Researcher: The target is NADH dehydrogenase [ubiquinone] 1 alpha subcomplex assembly factor 3, or possibly one domain of it: MCFYSSNNRCNTMEFNQQEADYNSIISVKEYHVKLTHIQLKIPCFISCSYYCEININHLNDINKISLFPLSNQDSINLLIIGTGLTHKFLHPKQQIAIRQMGINTEIMNNKSACRSFNLLLSDARSVGLLLL

The starting design is a 65-residue minibinder: SEAEIRLARQYIAEASAWIEVLERAIAAGRPSDLGLTEEEAARQLEQAREGYRGMRRLLQEELNQ

Computed backbone of the complex, before any changes:
């Protein structure tokens, strides 16, 4: 199940215990995404209890080293990648490397990525969302 | 690549600095100076140490290529 919403360090969310306990997506636009309590610039990473704006602008920049700090926050096993940039597919070498971290990837447009993320969060999946 | 090495080194440096801050606060009995309980500080220290070790391993793998 998802944790309380937070930035890079888990903040207390006891203020409003009746709100959603996870980082669900309210809306997405070309350059930003809105969560329950915050708006983030794209590109960004979001998981159950963690979010941050990132400097990864291109699919080619996703590798073990750039992904490790993000995926380790909530120990994800599935990464949904919303694409808005030039690269449609992960290179097979990238897919192998990410799979070695125990993470499967799915690539789709940003709107579909946000919908899939919300659905999988409600199903208690260990999912991360990377919007480019 | 050189970009990956730079990112890994930056992460390691930041993690090391945070570990030192947490260790000092815990040793002084004052994790509340960081806005943390004793239990929260211990968890963050363990997480920071795991992150440090994990990224050092990834950096070494990259350097061996």
């Amino acid at each position: 199940m998802c944790f309380y919403s937070s930035n890079n360090r888990c903040n207390t969310m006891e203020f409003n215990q009746q709100e959603a306990d996870y980082n669900s997506i309210i809306s997405v636009k070309e350059y930003h995404v809105k969560l329950t309590h915050i708006q983030l610039k794209i590109p960004c990473f979001i998981s159950c209890s963690y979010y941050c704006e990132i400097n990864i602008n291109h699919l080619n920049d996703i590798n073990k080293i750039s992904l490790f700090p993000l995926s380790n926050q909530d120990s994800i096993n599935l990464l949904i990648i919303g694409t808005g940039l030039t690269h449609k597919f992960l290179h097979p070498k990238q897919q192998i490397a990410i799979r070695q971290m125990g993470i499967n990837t799915e690539i789709m447009n940003n709107k579909s990525a946000c919908r899939s993320f919300n659905l999988l969060l409600s199903d208690a999946r260990s999912v991360g969302l990377l919007l480019l | 690549s050189e970009a990956e090495i730079r990112l890994a080194r930056q992460y390691i440096a930041e993690a090391s600095a945070w570990i030192e801050v947490l260790e000092r606060a815990i040793a002084a009995g004052r994790p509340s100076d960081l806005g943390l309980t004793e239990e929260e500080a211990a968890r963050q220290l363990e997480q920071a140490r795991e992150g440090y070790r994990g990224m050092r391993r990834l950096l070494q793998e990259e350097l061996n290529q």

Where do they meet?

Modeller: The structures and outcomes here are all computational predictions, not experimental measurements. Two binder helices lie against a target helix carrying Lys64, Ile65, Phe68 and Pro69. From binder helix 1, Glu4 hydrogen-bonds to the target's loop residue Asn63, Ala8 meets Ile65, and Tyr11 rests on Phe68 and Pro69. From helix 2, Met55, Leu58 and Glu62 cover the same stretch, while Glu61 forms a salt bridge with Lys64.

Researcher: How does a candidate with p.Gly51Val and p.Met55Trp, both in helix 2, compare with the start?

Modeller: It ranks far lower, so the start remains the template, meaning the best design so far. Binder Met55 fits against target Ile65, Phe68 and Pro69, and Gly51 just grazes Phe68. The candidate has no reliable predicted placement. Larger side chains may crowd this hydrophobic patch, but the two swaps cannot be judged separately.

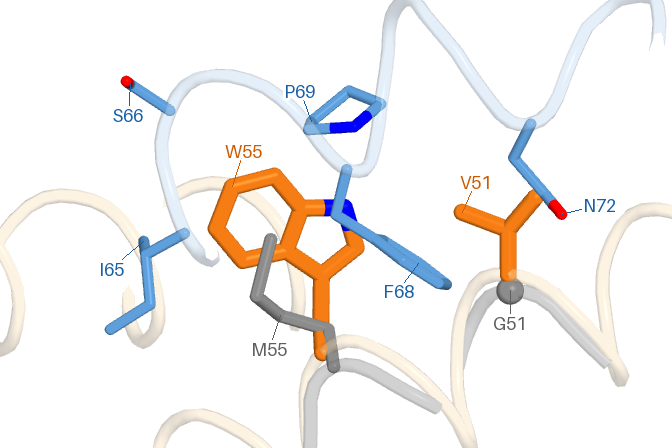
The p.Gly51Val and p.Met55Trp swaps overlaid on the earlier pose by target Ile65, Phe68 and Pro69, with old side chains gray, new ones orange and target residues blue. Here and below, any dashes link polar atoms that lie close in one sampled model; only those that persist from model to model count as bonds in the text.

Researcher: What about p.Glu4Ser, near the beginning of helix 1?

Modeller: That ranks higher and becomes the template. Serine keeps the hydrogen bond to target Asn63 and the contact with Ile65, though it no longer packs against Asn63. The binder shifts, bringing its Leu7 onto target Ile65 and Ser66. The shorter side chain may let the helix settle more favorably.

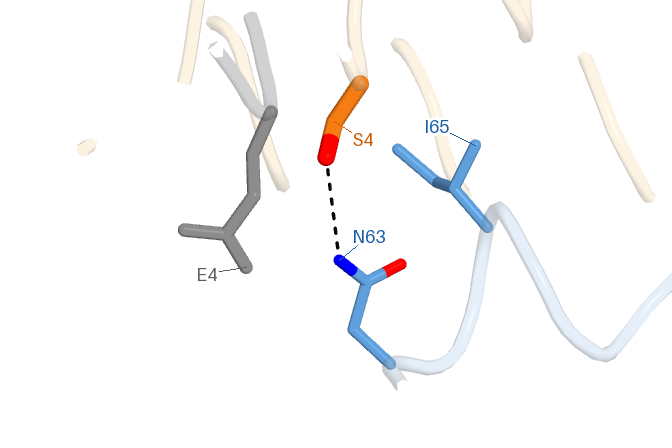
The p.Glu4Ser swap beside target Asn63 and Ile65.

Researcher: And p.Ser4Phe together with p.Glu40Lys in helix 2?

Modeller: The pair ranks much lower. Binder Ser4 hydrogen-bonds to target Asn63, while Glu40 has no stable partner, and the candidate's own contacts are too uncertain to read. A rigid ring that cannot make that bond may fit poorly, although the charge reversal could also contribute.

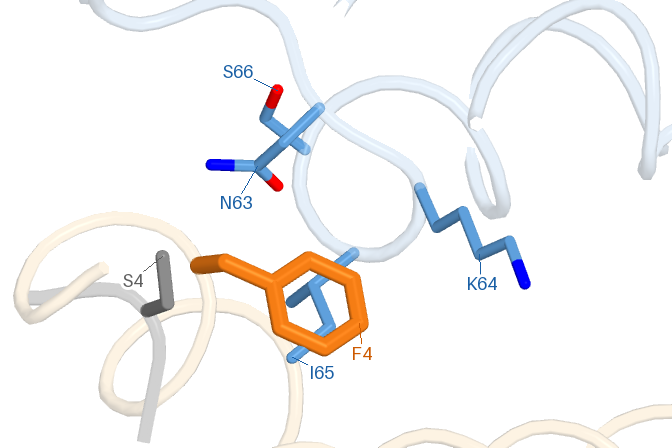
The p.Ser4Phe swap overlaid on the earlier pose near target Asn63, Lys64, Ile65 and Ser66.

Researcher: What does p.Trp18Ala do, further along helix 1?

Modeller: This candidate ranks higher and is carried forward. Binder Trp18 has no consistent contact in the old template, whereas Ala18 touches target Met13 in a shifted pose. Removing the large indole plausibly allows that approach.

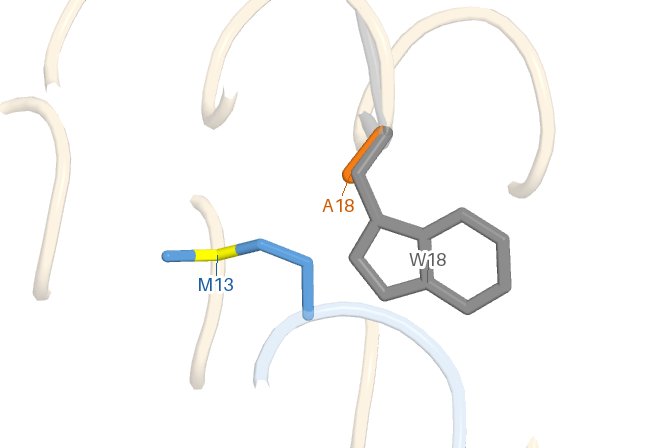
The p.Trp18Ala swap by target Met13, with the old binder overlaid on the new pose.

Researcher: Suppose p.Ala15Tyr, also in helix 1, comes with p.Ala18Trp, restoring the tryptophan.

Modeller: Together they rank higher, and both enter the template. The two alanines touch target Met13, but their aromatic replacements both lie against target Phe3, in a loop. The pose moves again: binder Tyr11 trades Phe68 for Ile65, Gln47 gains a hydrogen bond to the backbone of target Gln73, and Ser4 loses its packing against Ile65. Tryptophan may be useful once Tyr15 helps form an aromatic cluster, though no candidate tests Tyr15 without it.

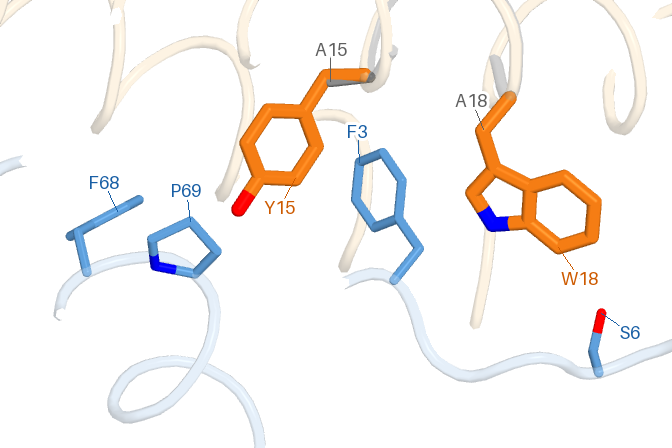
The p.Ala15Tyr and p.Ala18Trp swaps near target Phe3, Phe68 and Pro69, with the old binder overlaid on the new pose.

Researcher: How about p.Ser4Thr with p.Leu36Tyr, in the binder's loop?

Modeller: That combination ranks far lower. Binder Ser4 now only brushes target Asn63 and Ile65, and Leu36 makes no lasting contact. No dependable complex emerges for the candidate. Threonine keeps the hydroxyl but branches next to the backbone, which helices tend to disfavor. That is one possible cause, and the loop swap is another.

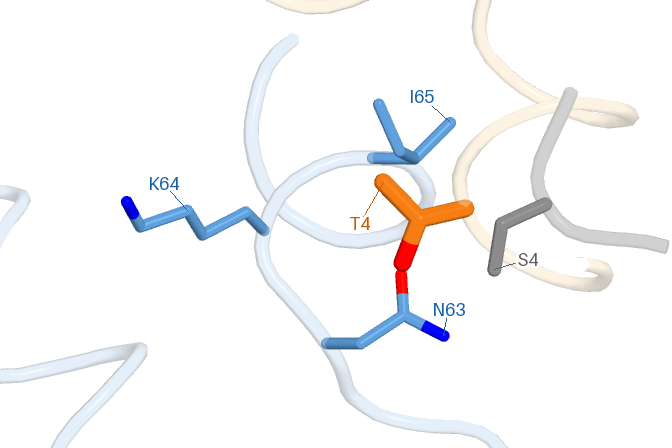
The p.Ser4Thr swap overlaid on the earlier pose by target Asn63, Lys64 and Ile65.

Researcher: What comes of p.Tyr15Phe plus p.Arg43Met in helix 2?

Modeller: It ranks lower, so the template stands. Binder Phe15 keeps the contact with target Phe3 and adds Met1, while neither residue at 43 steadily engages the target. The contacts don't explain the drop, which could come from either swap.

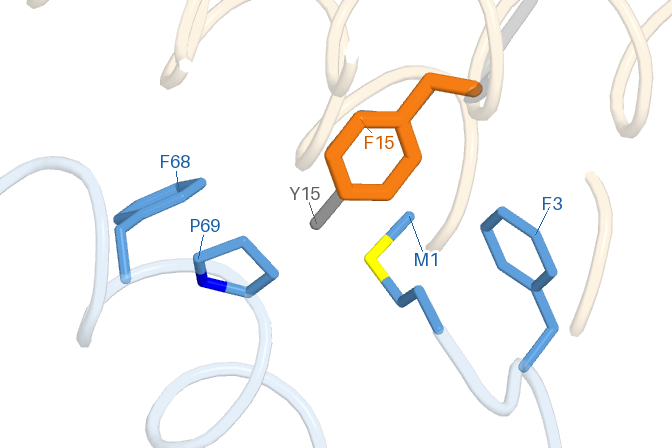
The p.Tyr15Phe swap among target Met1, Phe3, Phe68 and Pro69.

Researcher: And p.Ser4Ile alone?

Modeller: It ranks much lower. Serine sits lightly by target Asn63 and Ile65, but with isoleucine the binder cannot be placed with confidence. Here position 4 alone is responsible. Isoleucine branches at the beta carbon, as threonine does, which suggests that this shape suits the spot poorly.

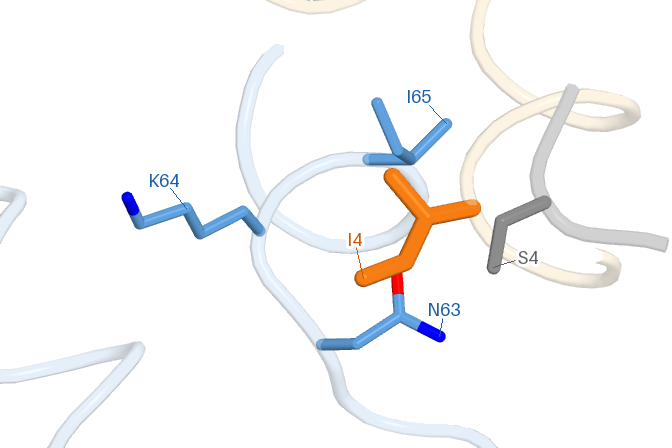
The p.Ser4Ile swap overlaid on the earlier pose near target Asn63, Lys64 and Ile65.

Researcher: Where does p.Ala8Leu in helix 1, paired with p.Leu34Gln in the loop, rank?

Modeller: Far lower than the template. Binder Ala8 sits directly against target Ile65, whereas Leu34 has no regular contact, and the candidate's position on the target is uncertain. Leucine may overfill a space suited to a methyl group, though a polar residue at 34 could also disturb the binder's fold.

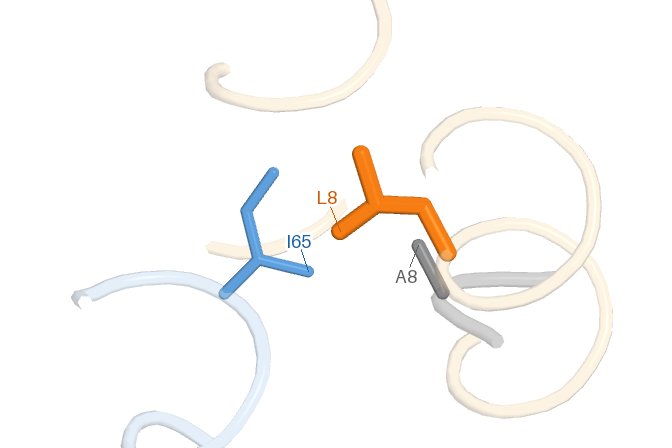
The p.Ala8Leu swap next to target Ile65.

Researcher: What happens with p.Glu14Ala in helix 1?

Modeller: The candidate ranks lower. Binder Glu14 lies against target Met1 and Phe3, but alanine reaches only Phe3. A charged residue can pack through its methylene groups, and losing that reach probably accounts for the cost.

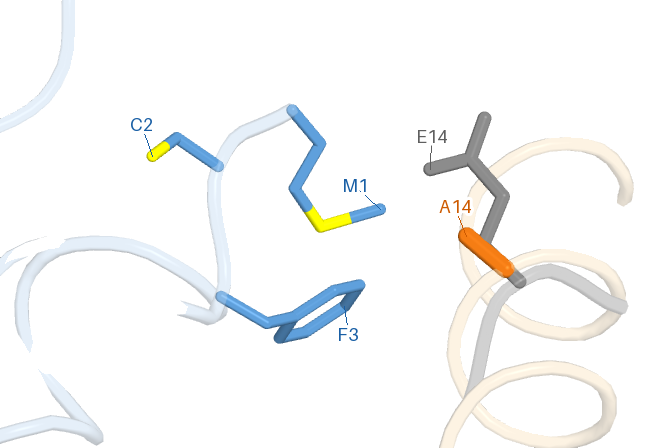
The p.Glu14Ala swap beside target Met1, Cys2 and Phe3.

Researcher: And p.Glu40Gln?

Modeller: It ranks about level, and the template keeps Glu40. Neither side chain holds a contact with the target, so the negative charge seems to matter little here.

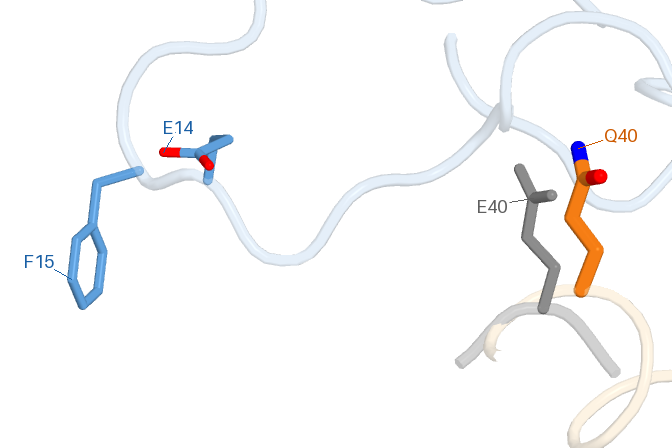
The p.Glu40Gln swap with the target's Glu14 and Phe15.

Researcher: How does p.Met55Asn fare?

Modeller: It ranks lower by a wide margin. Binder Met55 spans target Ile65, Phe68 and Pro69, and the asparagine version finds no convincing pose. A short polar amide is probably a poor substitute for a flexible hydrophobic chain on that surface.

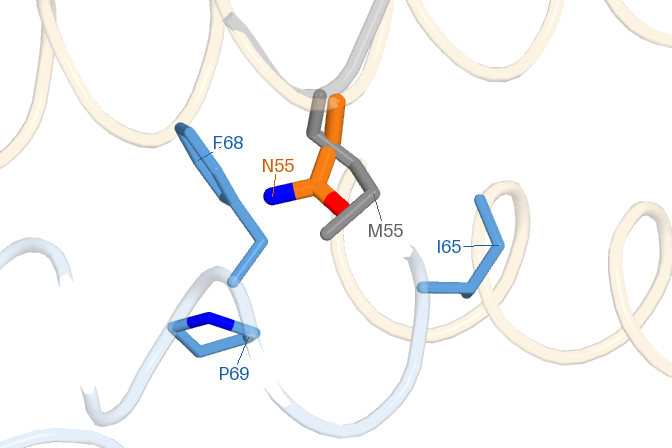
The p.Met55Asn swap overlaid on the earlier pose against target Ile65, Phe68 and Pro69.

Researcher: What about p.Leu7Tyr, in helix 1?

Modeller: Tyrosine there ranks far lower. Binder Leu7 nestles against target Ile65 and Ser66, while the candidate gives no trustworthy arrangement to inspect. The longer, rigid ring may not fit where leucine does.

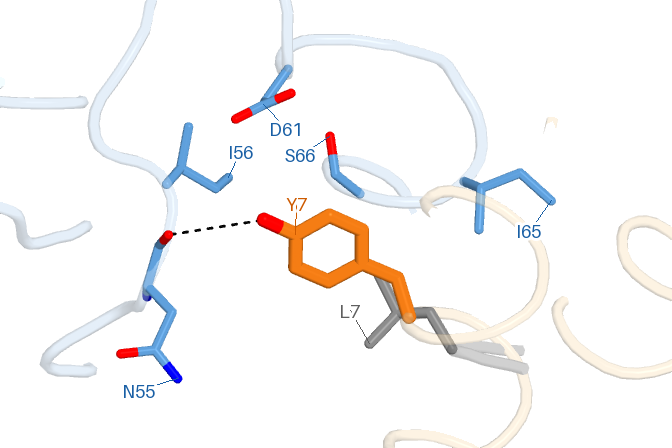
The p.Leu7Tyr swap near target Asn55, Ile56, Asp61, Ile65 and Ser66.

Researcher: And p.Glu40His with p.Gln47Ile, both in helix 2?

Modeller: This pair ranks higher and forms the new template. Where Glu40 has no settled partner, binder His40 hydrogen-bonds to target Asn8 and packs against it. At 47, glutamine's bond to the target Gln73 backbone gives way to isoleucine packing against Gln73, plus a backbone hydrogen bond with Asn72. Both swaps may help by extending the interface, but neither is tested alone.

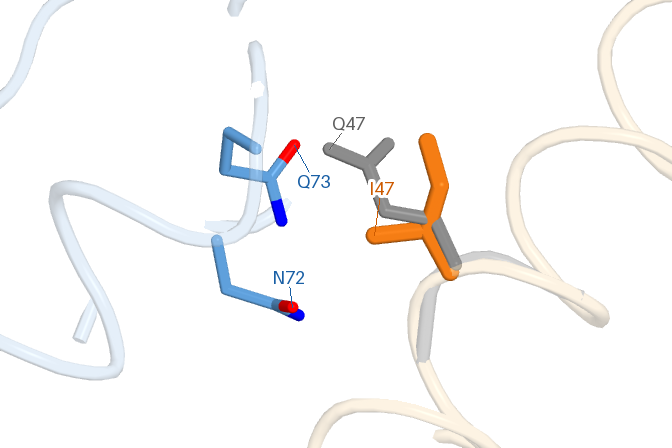
The p.Gln47Ile swap by target Asn72 and Gln73, with the old binder overlaid on the new pose.

Researcher: What do p.Leu7Glu and p.Tyr11Leu do together in helix 1?

Modeller: They rank much lower. In the template, Leu7 covers target Ile65 and Ser66, and Tyr11 bridges Met1, Ile65 and Pro69. The candidate lacks a well-defined binding mode. Placing a charge by Ile65 or shortening that bridge could each be costly.

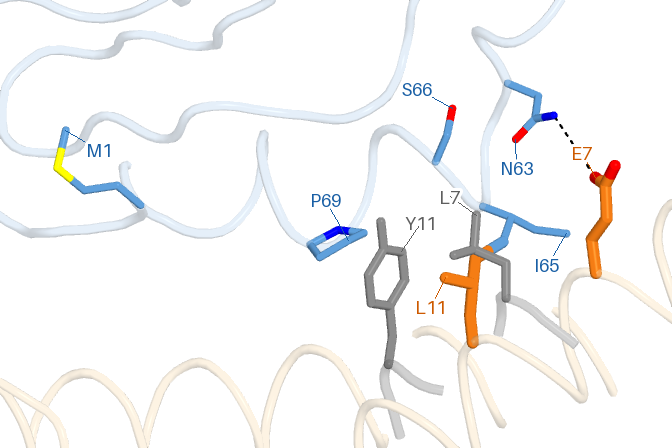
The p.Leu7Glu and p.Tyr11Leu swaps among target Met1, Ile65, Ser66 and Pro69.

Researcher: How does p.Ser4Met compare?

Modeller: Its rank is essentially unchanged, so Ser4 stays. Methionine packs against target Asn63 and Ile65, which serine only skims. Elsewhere, binder Leu36 gains contact with target Tyr4, and binder Glu62 loses Ile65. Since a long, unbranched chain is tolerated, shape seems to matter more than size at this position.

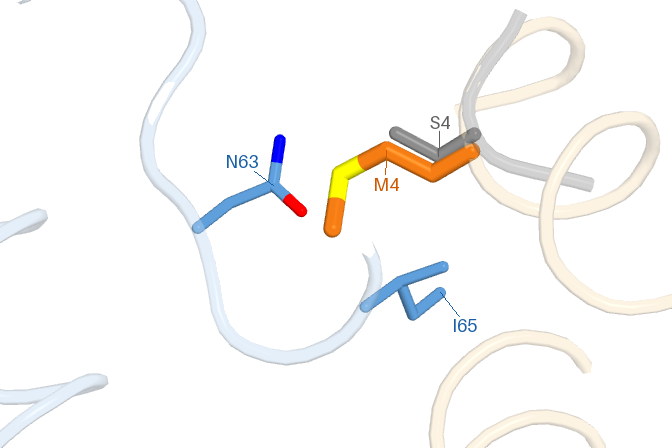
The p.Ser4Met swap beside target Asn63 and Ile65.

Researcher: Which design ranks highest overall?

Modeller: The one carrying p.Glu4Ser, p.Ala15Tyr, p.Glu40His and p.Gln47Ile, with Trp18 restored. It ranks far higher than the start and has a confidently predicted interface: SEASIRLARQYIAEYSAWIEVLERAIAAGRPSDLGLTEEHAARQLEIAREGYRGMRRLLQEELNQ

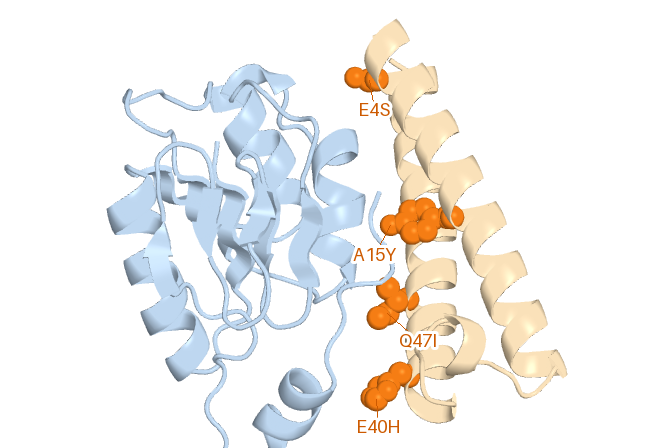
The whole final complex, with the target pale blue, the binder pale orange and side chains that differ from the start as orange spheres.

Researcher: So what does this target want from a binder?

Modeller: The predictions favor closely fitted hydrophobic cover over target Ile65, Phe68 and Pro69. The binder supplies it through aliphatic Leu7 and Leu58, small Ala8, aromatic Tyr11 and flexible Met55, with Glu62 alongside and acidic Glu61 pairing with target Lys64. They also favor binder Tyr15 and Trp18 around target Phe3, with a side chain at 14 long enough to reach Met1. Binder His40 and Ile47, favored as a pair, add hydrogen bonds and packing at target Asn8, Asn72 and Gln73.

At binder position 4, the predictions prefer unbranched serine or methionine. They argue against isoleucine at 4, tyrosine at 7, alanine at 14 and asparagine at 55. Less certainly, because those swaps come in pairs, they also disfavor threonine or phenylalanine at 4, a negative charge at 7, loss of the ring at 11, and extra bulk at 8, 51 or 55.